A phenylalanine near the end of the target chain, with a leucine beside it, offers a binder an aromatic surface to wrap around. It belongs to the sensor histidine kinase TodS from Gimesia, whose sequence here may represent a single domain.

Target sequence: MKEQIQAASTDLLEPTSRTTILCVDDDPDITCAIQKILSNYDVDVISDCCGRLGTWDVYKKKPDLIITDLRMPDGDGQHLLEEVKVNAQTSHIPVIVLTGQRDAHLPGRLRHLGAAGFLQKPVHYTSLLAEIRRFVSLTSLDWATANKNGLVYKQTEIQTFLEYEDE

Starting minibinder, 77 residues: PISNMGAFFNSVEYFKDQMSPSQQRRLHRKLARELERQGDPDAAEAAAQSDPNDLRGFLDSAKEAYMREIFAEAMAQ

All structures and binding outcomes described here were computed by a model that judged predicted interfaces, and none was measured.

The starting design, which served as the first lead, met two regions of the target. Its opening loop and first two helices gathered around that phenylalanine, Phe161, and the target's Trp143, Tyr153, Ile158 and Leu162. Its fourth helix lay across a patch formed by the target's Ile30, Ile37 and Val123 to Leu128.

The first variant put methionine in place of the binder's Lys30 and leucine in place of Ala74. Lys30 had rested on the target's Phe161 and Leu162 and hydrogen-bonded to the backbone of Phe161 and Tyr164, while Ala74 had touched the target's Asp29 and Ile30. With these changes, the binder was predicted to bind worse. No reliable pose emerged, though methionine cannot replace lysine's side-chain hydrogen bonds, and leucine may have been too bulky.

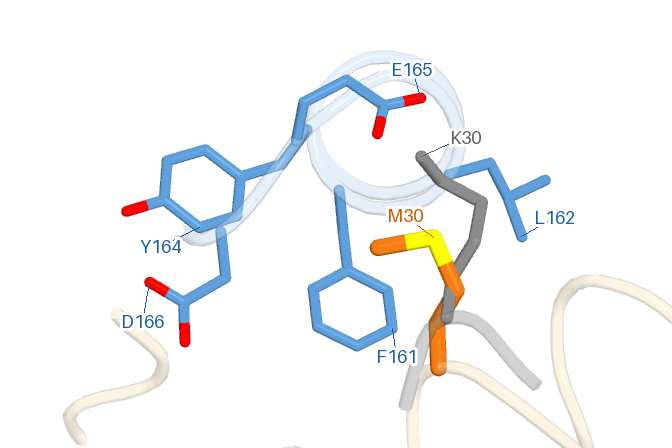
Methionine in place of Lys30 near the target's Phe161, Leu162 and Tyr164, with the old side chain gray, the new one orange and target residues blue. The close-ups each come from a single predicted structure, whose polar contacts are dashed; the text goes by what most predictions agree on, which may be fewer bonds.

Next came leucine in place of Tyr14, isoleucine in place of Phe15 and leucine in place of Glu64. Both rings had leaned on the target's Trp143, Phe15 also reaching Gln155 and Ile158, and Glu64 had met its Tyr125. The model marked this as probably a worse binder. Its placement was uncertain, but the loss of aromatic surface against the tryptophan was a plausible cause.

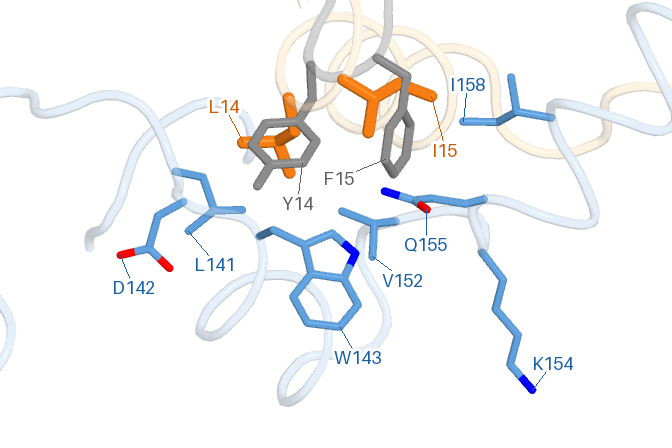
Isoleucine in place of Phe15 and leucine in place of Tyr14, near the target's Trp143, Gln155 and Ile158.

Methionine in place of Phe8 was paired with leucine in place of Phe71. Phe8 had sat among the target's Tyr153, Ile158 and Phe161, and Phe71 had spanned its Ala33, Ile37, Val123, His124, Tyr125 and Leu128. Carrying both changes, the binder formed a predicted interaction that roughly matched the current lead's. Methionine kept the same neighbors, while leucine retained only Ile37, Val123 and Tyr125. Non-aromatic hydrophobic groups apparently sufficed in this combination, but the lead stayed unchanged.

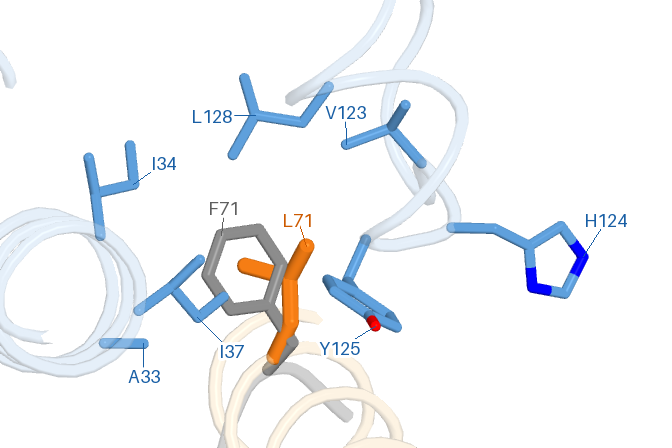
Leucine in place of Phe71, beside the target's Ile37, Val123, Tyr125 and Leu128.

Another variant had leucine in place of Asn4, whose backbone had hydrogen-bonded to the target's Tyr153, and histidine in place of Asn10, which had bonded to its Asn40. The pair was computed to be unfavorable for binding. The model could not place this binder confidently, so any disruption of those bonds remained conjecture.

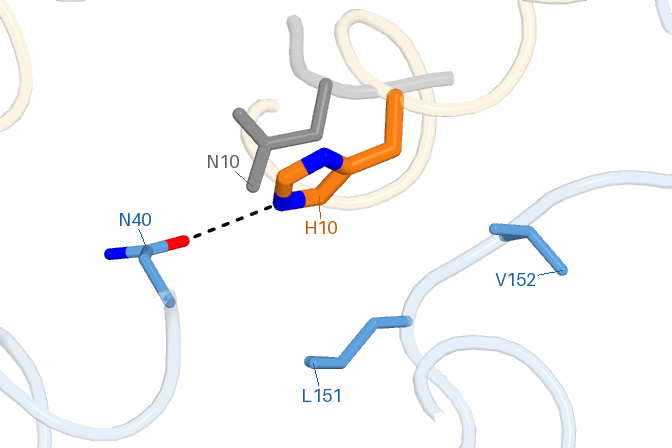
Histidine in place of Asn10, near the target's Asn40, Leu151 and Val152.

Histidine in place of Asn4 then accompanied leucine in place of Phe8 and arginine in place of Lys30. The old residues had together engaged the target from Tyr153 through Ile158 to Phe161, Leu162 and Tyr164. Judged against the current lead, this variant's predicted hold was looser. With no trustworthy pose, the changes could not be separated, though keeping a positive charge at position 30 did not protect the combination.

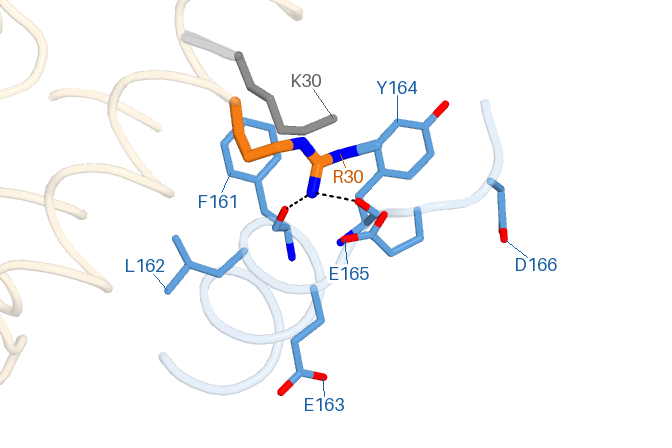
Arginine in place of Lys30, beside the target's Phe161, Leu162 and Tyr164.

The following variant introduced arginine in place of Ser3, tyrosine in place of Asp40 and serine in place of Arg68. Ser3 had made a backbone hydrogen bond to the target's Tyr153, Arg68 had only grazed its His124 and Tyr125, and the binder's Asp40 had no lasting contact. So altered, the binder was expected to bind far better, and it became the current lead. Arg3 kept the backbone bond, lay against Tyr153 and formed a salt bridge with the target's Glu157. Ser68 settled against His124 and Tyr125, hydrogen-bonding to the histidine, while Tyr40 stayed clear of the target. Added charge pairing and a closer fit could both have helped, but neither was tested alone.

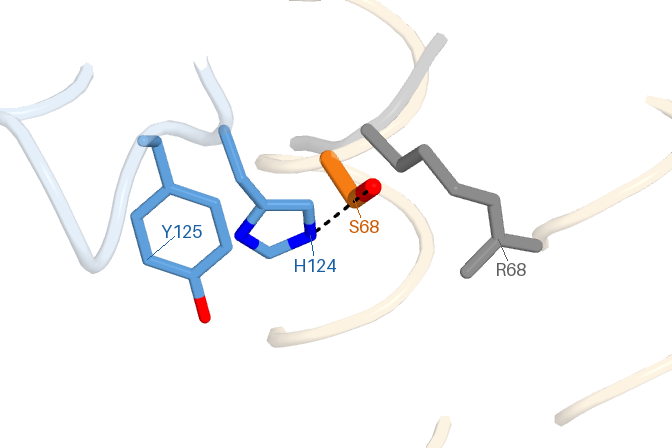
Serine in place of Arg68, next to the target's His124 and Tyr125.

On this lead came tyrosine in place of Phe8, alanine in place of Leu27 and aspartate in place of Glu64. Phe8 had touched the target's Tyr153 and Phe161, Leu27 had touched Leu162, and Glu64 had brushed Tyr125. The prediction was of a much worse binder. No dependable pose was found; a hydroxyl in hydrophobic surroundings or a gap left by alanine might have been responsible.

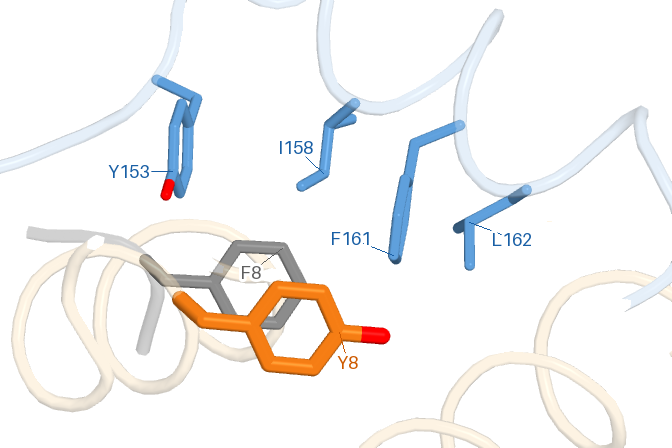
Tyrosine in place of Phe8, among the target's Tyr153, Ile158 and Phe161.

Aspartate in place of Glu64 returned, now with aspartate in place of Asn4, the former residues having brushed the target's Tyr125 and bonded through the backbone to its Tyr153, respectively. This binder's modelled interaction was about as strong as the current lead's, which was retained. Asp4 preserved the backbone bond, and Asp64 lay against Tyr125 and hydrogen-bonded to it. That bond brought no evident gain, perhaps because it merely replaced bonds to water.

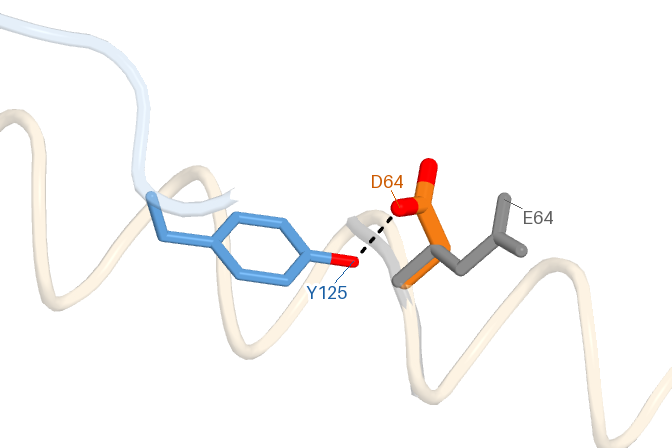
Aspartate in place of Glu64, beside the target's Tyr125.

Tyrosine in place of Glu34 was combined with glutamine in place of Met75. Glu34 had rested on the target's Phe161, and Met75 on its Ile30, Lys121, Pro122 and Val123. These changes were predicted to favor binding and were carried into the lead. Tyr34 met Phe161, with which the binder's Leu27 and Leu31 also regained contact. Gln75 stayed against Ile30 and Pro122 and hydrogen-bonded to the backbone of Val123. A ring probably suited Phe161 better than an acid did, and an amide could satisfy the loop's backbone, though their shares were unresolved.

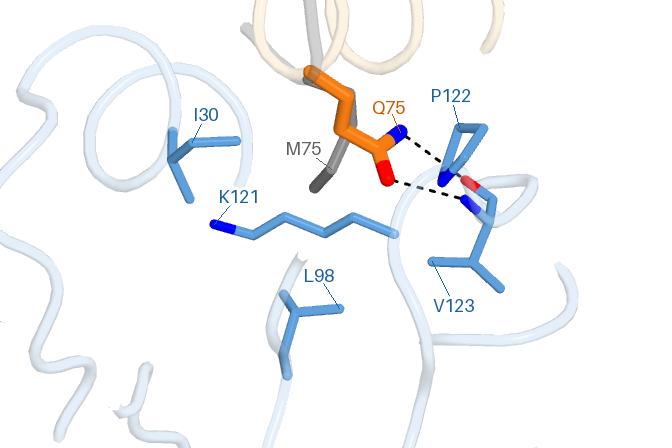
Glutamine in place of Met75, near the target's Ile30, Pro122 and Val123.

Leucine in place of Asn4 was tried again, with isoleucine in place of Tyr14. The asparagine had been linked to the target's Tyr153, and the tyrosine had leaned on its Trp143. Relative to the current lead, the computed grip was looser. Both the backbone bond and contact with Trp143 survived, so the contacts did not explain the decline. It did echo the earlier losses involving leucine at position 4 or an aliphatic residue at 14.

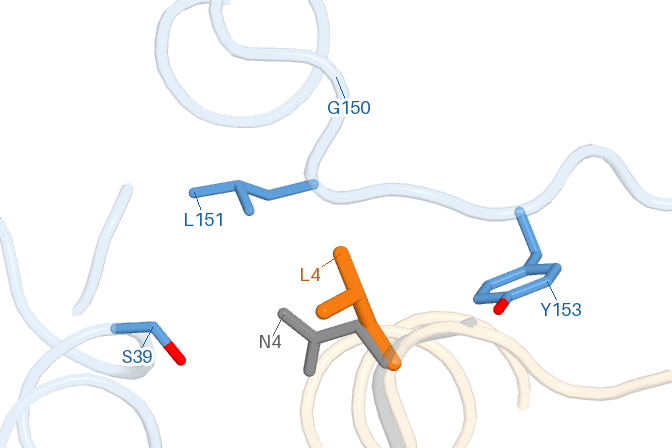
Leucine in place of Asn4, near the target's Ser39, Leu151 and Tyr153.

The next variant placed lysine in place of both Leu27 and Ile70, with aspartate in place of Glu64. Leu27 had contacted the target's Phe161 and Leu162, Ile70 its Ala33 and Lys36, and Glu64 its Tyr125. Given these changes, the binder was predicted to bind far worse, and its pose was unresolved. Since Asp64 had been tolerated in another setting, suspicion fell on the lysines, one facing hydrophobic residues and the other a like charge.

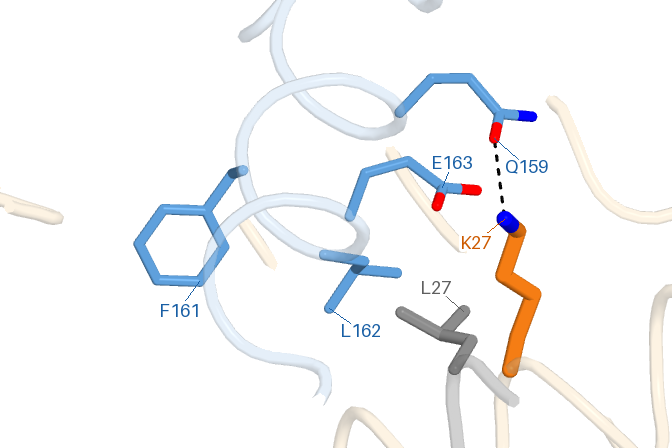
Lysine in place of Leu27, beside the target's Phe161 and Leu162.

Tryptophan in place of Phe71 came with phenylalanine in place of Ala74. Phe71 had nestled among the target's Ile34, Ile37, Val123 to Tyr125 and Leu128, and Ala74 against its Asp29 and Ile30. The model rated this a much poorer binder. Trp71 kept those neighbors, reached Ala33 and hydrogen-bonded to the backbone of Val123, while Phe74 touched only Ile30. Elsewhere, the binder's Asn10 lost its bond to the target's Asn40, and Arg33 its salt bridge to the target's Asp166. The added bulk may have shifted the binder as a whole.

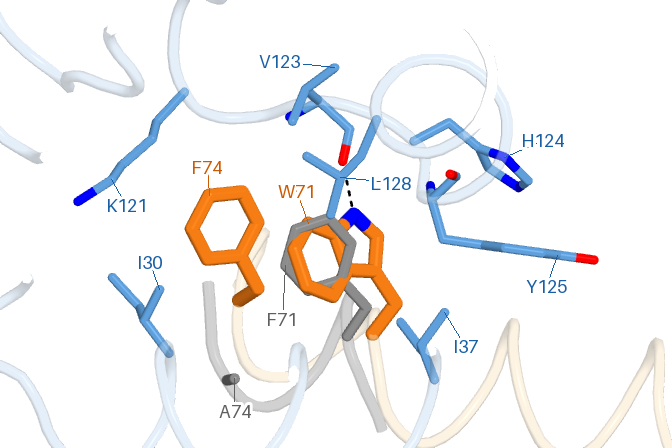
Tryptophan in place of Phe71 and phenylalanine in place of Ala74, near the target's Ile30, Ile37, Val123 and Tyr125.

Glutamate in place of Ser11 was then joined by isoleucine in place of Met67 and phenylalanine in place of Ile70. Ser11 had lain on the target's Tyr153 and bonded to its backbone, Met67 had touched its Ile37 and Tyr125, and Ile70 its Ala33 and Lys36. The resulting interaction was computed to be far weaker than the current lead's. Glu11 hydrogen-bonded along the target's Thr156 to Ile158 but sat close to the like charge of Glu157, and the binder's Arg3 and Asn4 let go of Tyr153. Ile67 lost Ile37, while Phe70 kept the old contacts. The new bonds seemingly failed to repay the disturbed anchoring at Tyr153.

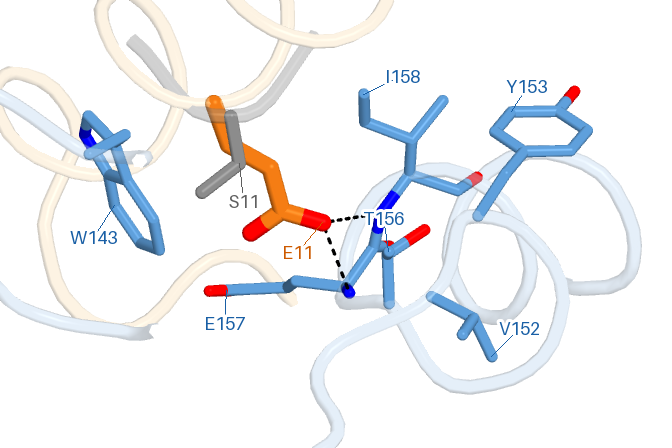
Glutamate in place of Ser11, near the target's Trp143, Tyr153, Thr156 and Glu157.

A further variant held leucine in place of Asp42, valine in place of Ile70 and leucine in place of Phe71. Asp42 had no regular target partner, Ile70 had touched the target's Ala33 and Lys36, and Phe71 had filled the patch between its Ile37 and Tyr125. The set was unfavorable for predicted binding. Leu42 remained out of contact and Val70 kept its partners, but Leu71 lost Ile34, His124 and Leu128. Because Leu71 had been tolerated earlier, the cost may have come from shrinking adjacent side chains together, or from Leu42.

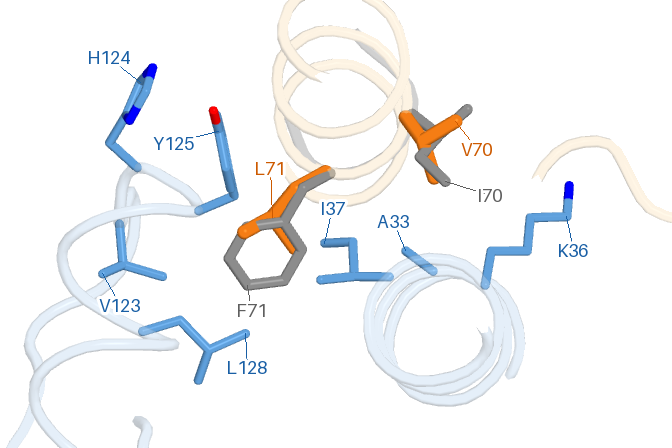
Leucine in place of Phe71 and valine in place of Ile70, near the target's Ala33, Lys36, Ile37 and Tyr125.

Phenylalanine in place of Met19 was paired with threonine in place of Ala32. Met19 had scarcely reached the target's Ile158, and Ala32 had no persistent contact. Compared with the current lead, this variant's modelled hold was firmer, and it took over as lead. Phe19 lay against the target's Ile158 and Leu162, while Thr32 stayed off the interface. Fuller hydrophobic coverage was the likelier explanation, although an indirect effect of threonine could not be excluded.

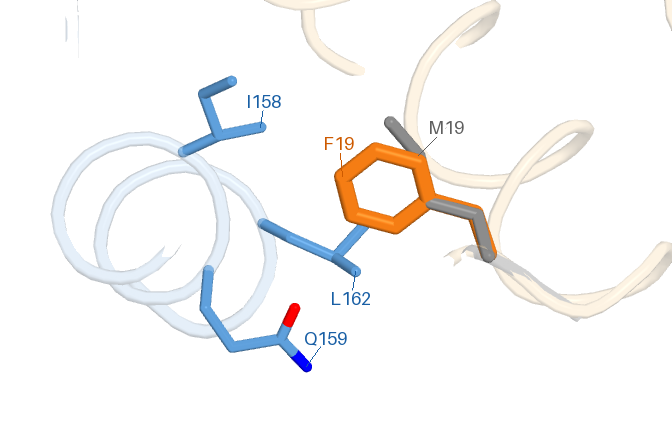
Phenylalanine in place of Met19, beside the target's Ile158 and Leu162.

Phenylalanine in place of Leu31 came with lysine in place of Tyr66 and arginine in place of Gln77. Leu31 had rested on the target's Phe161, Tyr66 had skimmed its Lys36, and Gln77 its Asp27 and Asp29. With these changes, the binder was expected to bind far worse. Arg77 formed salt bridges with both aspartates, Phe31 still met Phe161, and Lys66 made no stable contact. However, the binder's Asn10, Ser11 and Ser68 lost contacts with the target's Asn40, Trp143 and His124, respectively, suggesting a wider disturbance that the salt bridges did not offset.

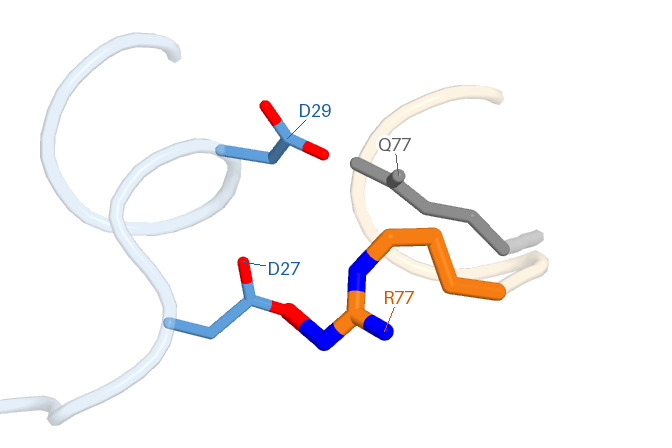
Arginine in place of Gln77, next to the target's Asp27 and Asp29.

The best design was therefore the lead carrying Arg3, Phe19, Thr32, Tyr34, Tyr40, Ser68 and Gln75. It had a confidently modelled interface and was predicted to bind far better than the starting design.

Final sequence: PIRNMGAFFNSVEYFKDQFSPSQQRRLHRKLTRYLERQGYPDAAEAAAQSDPNDLRGFLDSAKEAYMSEIFAEAQAQ

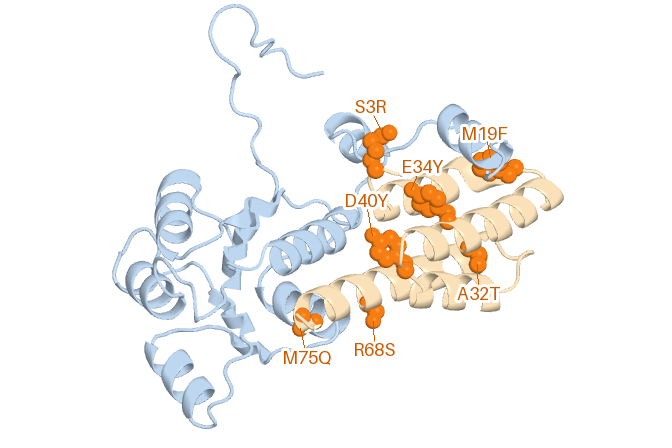
The whole final complex, with the target pale blue, the binder pale orange and side chains that differ from the start shown as orange spheres.

The predictions favored a hydrophobic enclosure for the target's Ile158, Phe161 and Leu162, supplied by binder positions 8, 19, 27, 31 and 34, with Lys30 reaching the adjoining backbone. They favored aromatic residues at 14 and 15 against Trp143, and anchoring at Tyr153 through Arg3, a small polar residue at 4 and Ser11. On the fourth helix, the preferred arrangement was Phe71 in the hydrophobic patch, flanked by Met67, Ile70 and a small Ala74, with Ser68 and Gln75 hydrogen-bonding to the target's His124 and Val123.

Most of these preferences were inferred from grouped changes. On that evidence, the predictions disfavored lysine at binder positions 27 and 70, an acid at 11 beside the target's Glu157, and large rings at 71 and 74 together. New hydrogen bonds or salt bridges did not rescue variants in which the established anchors slipped.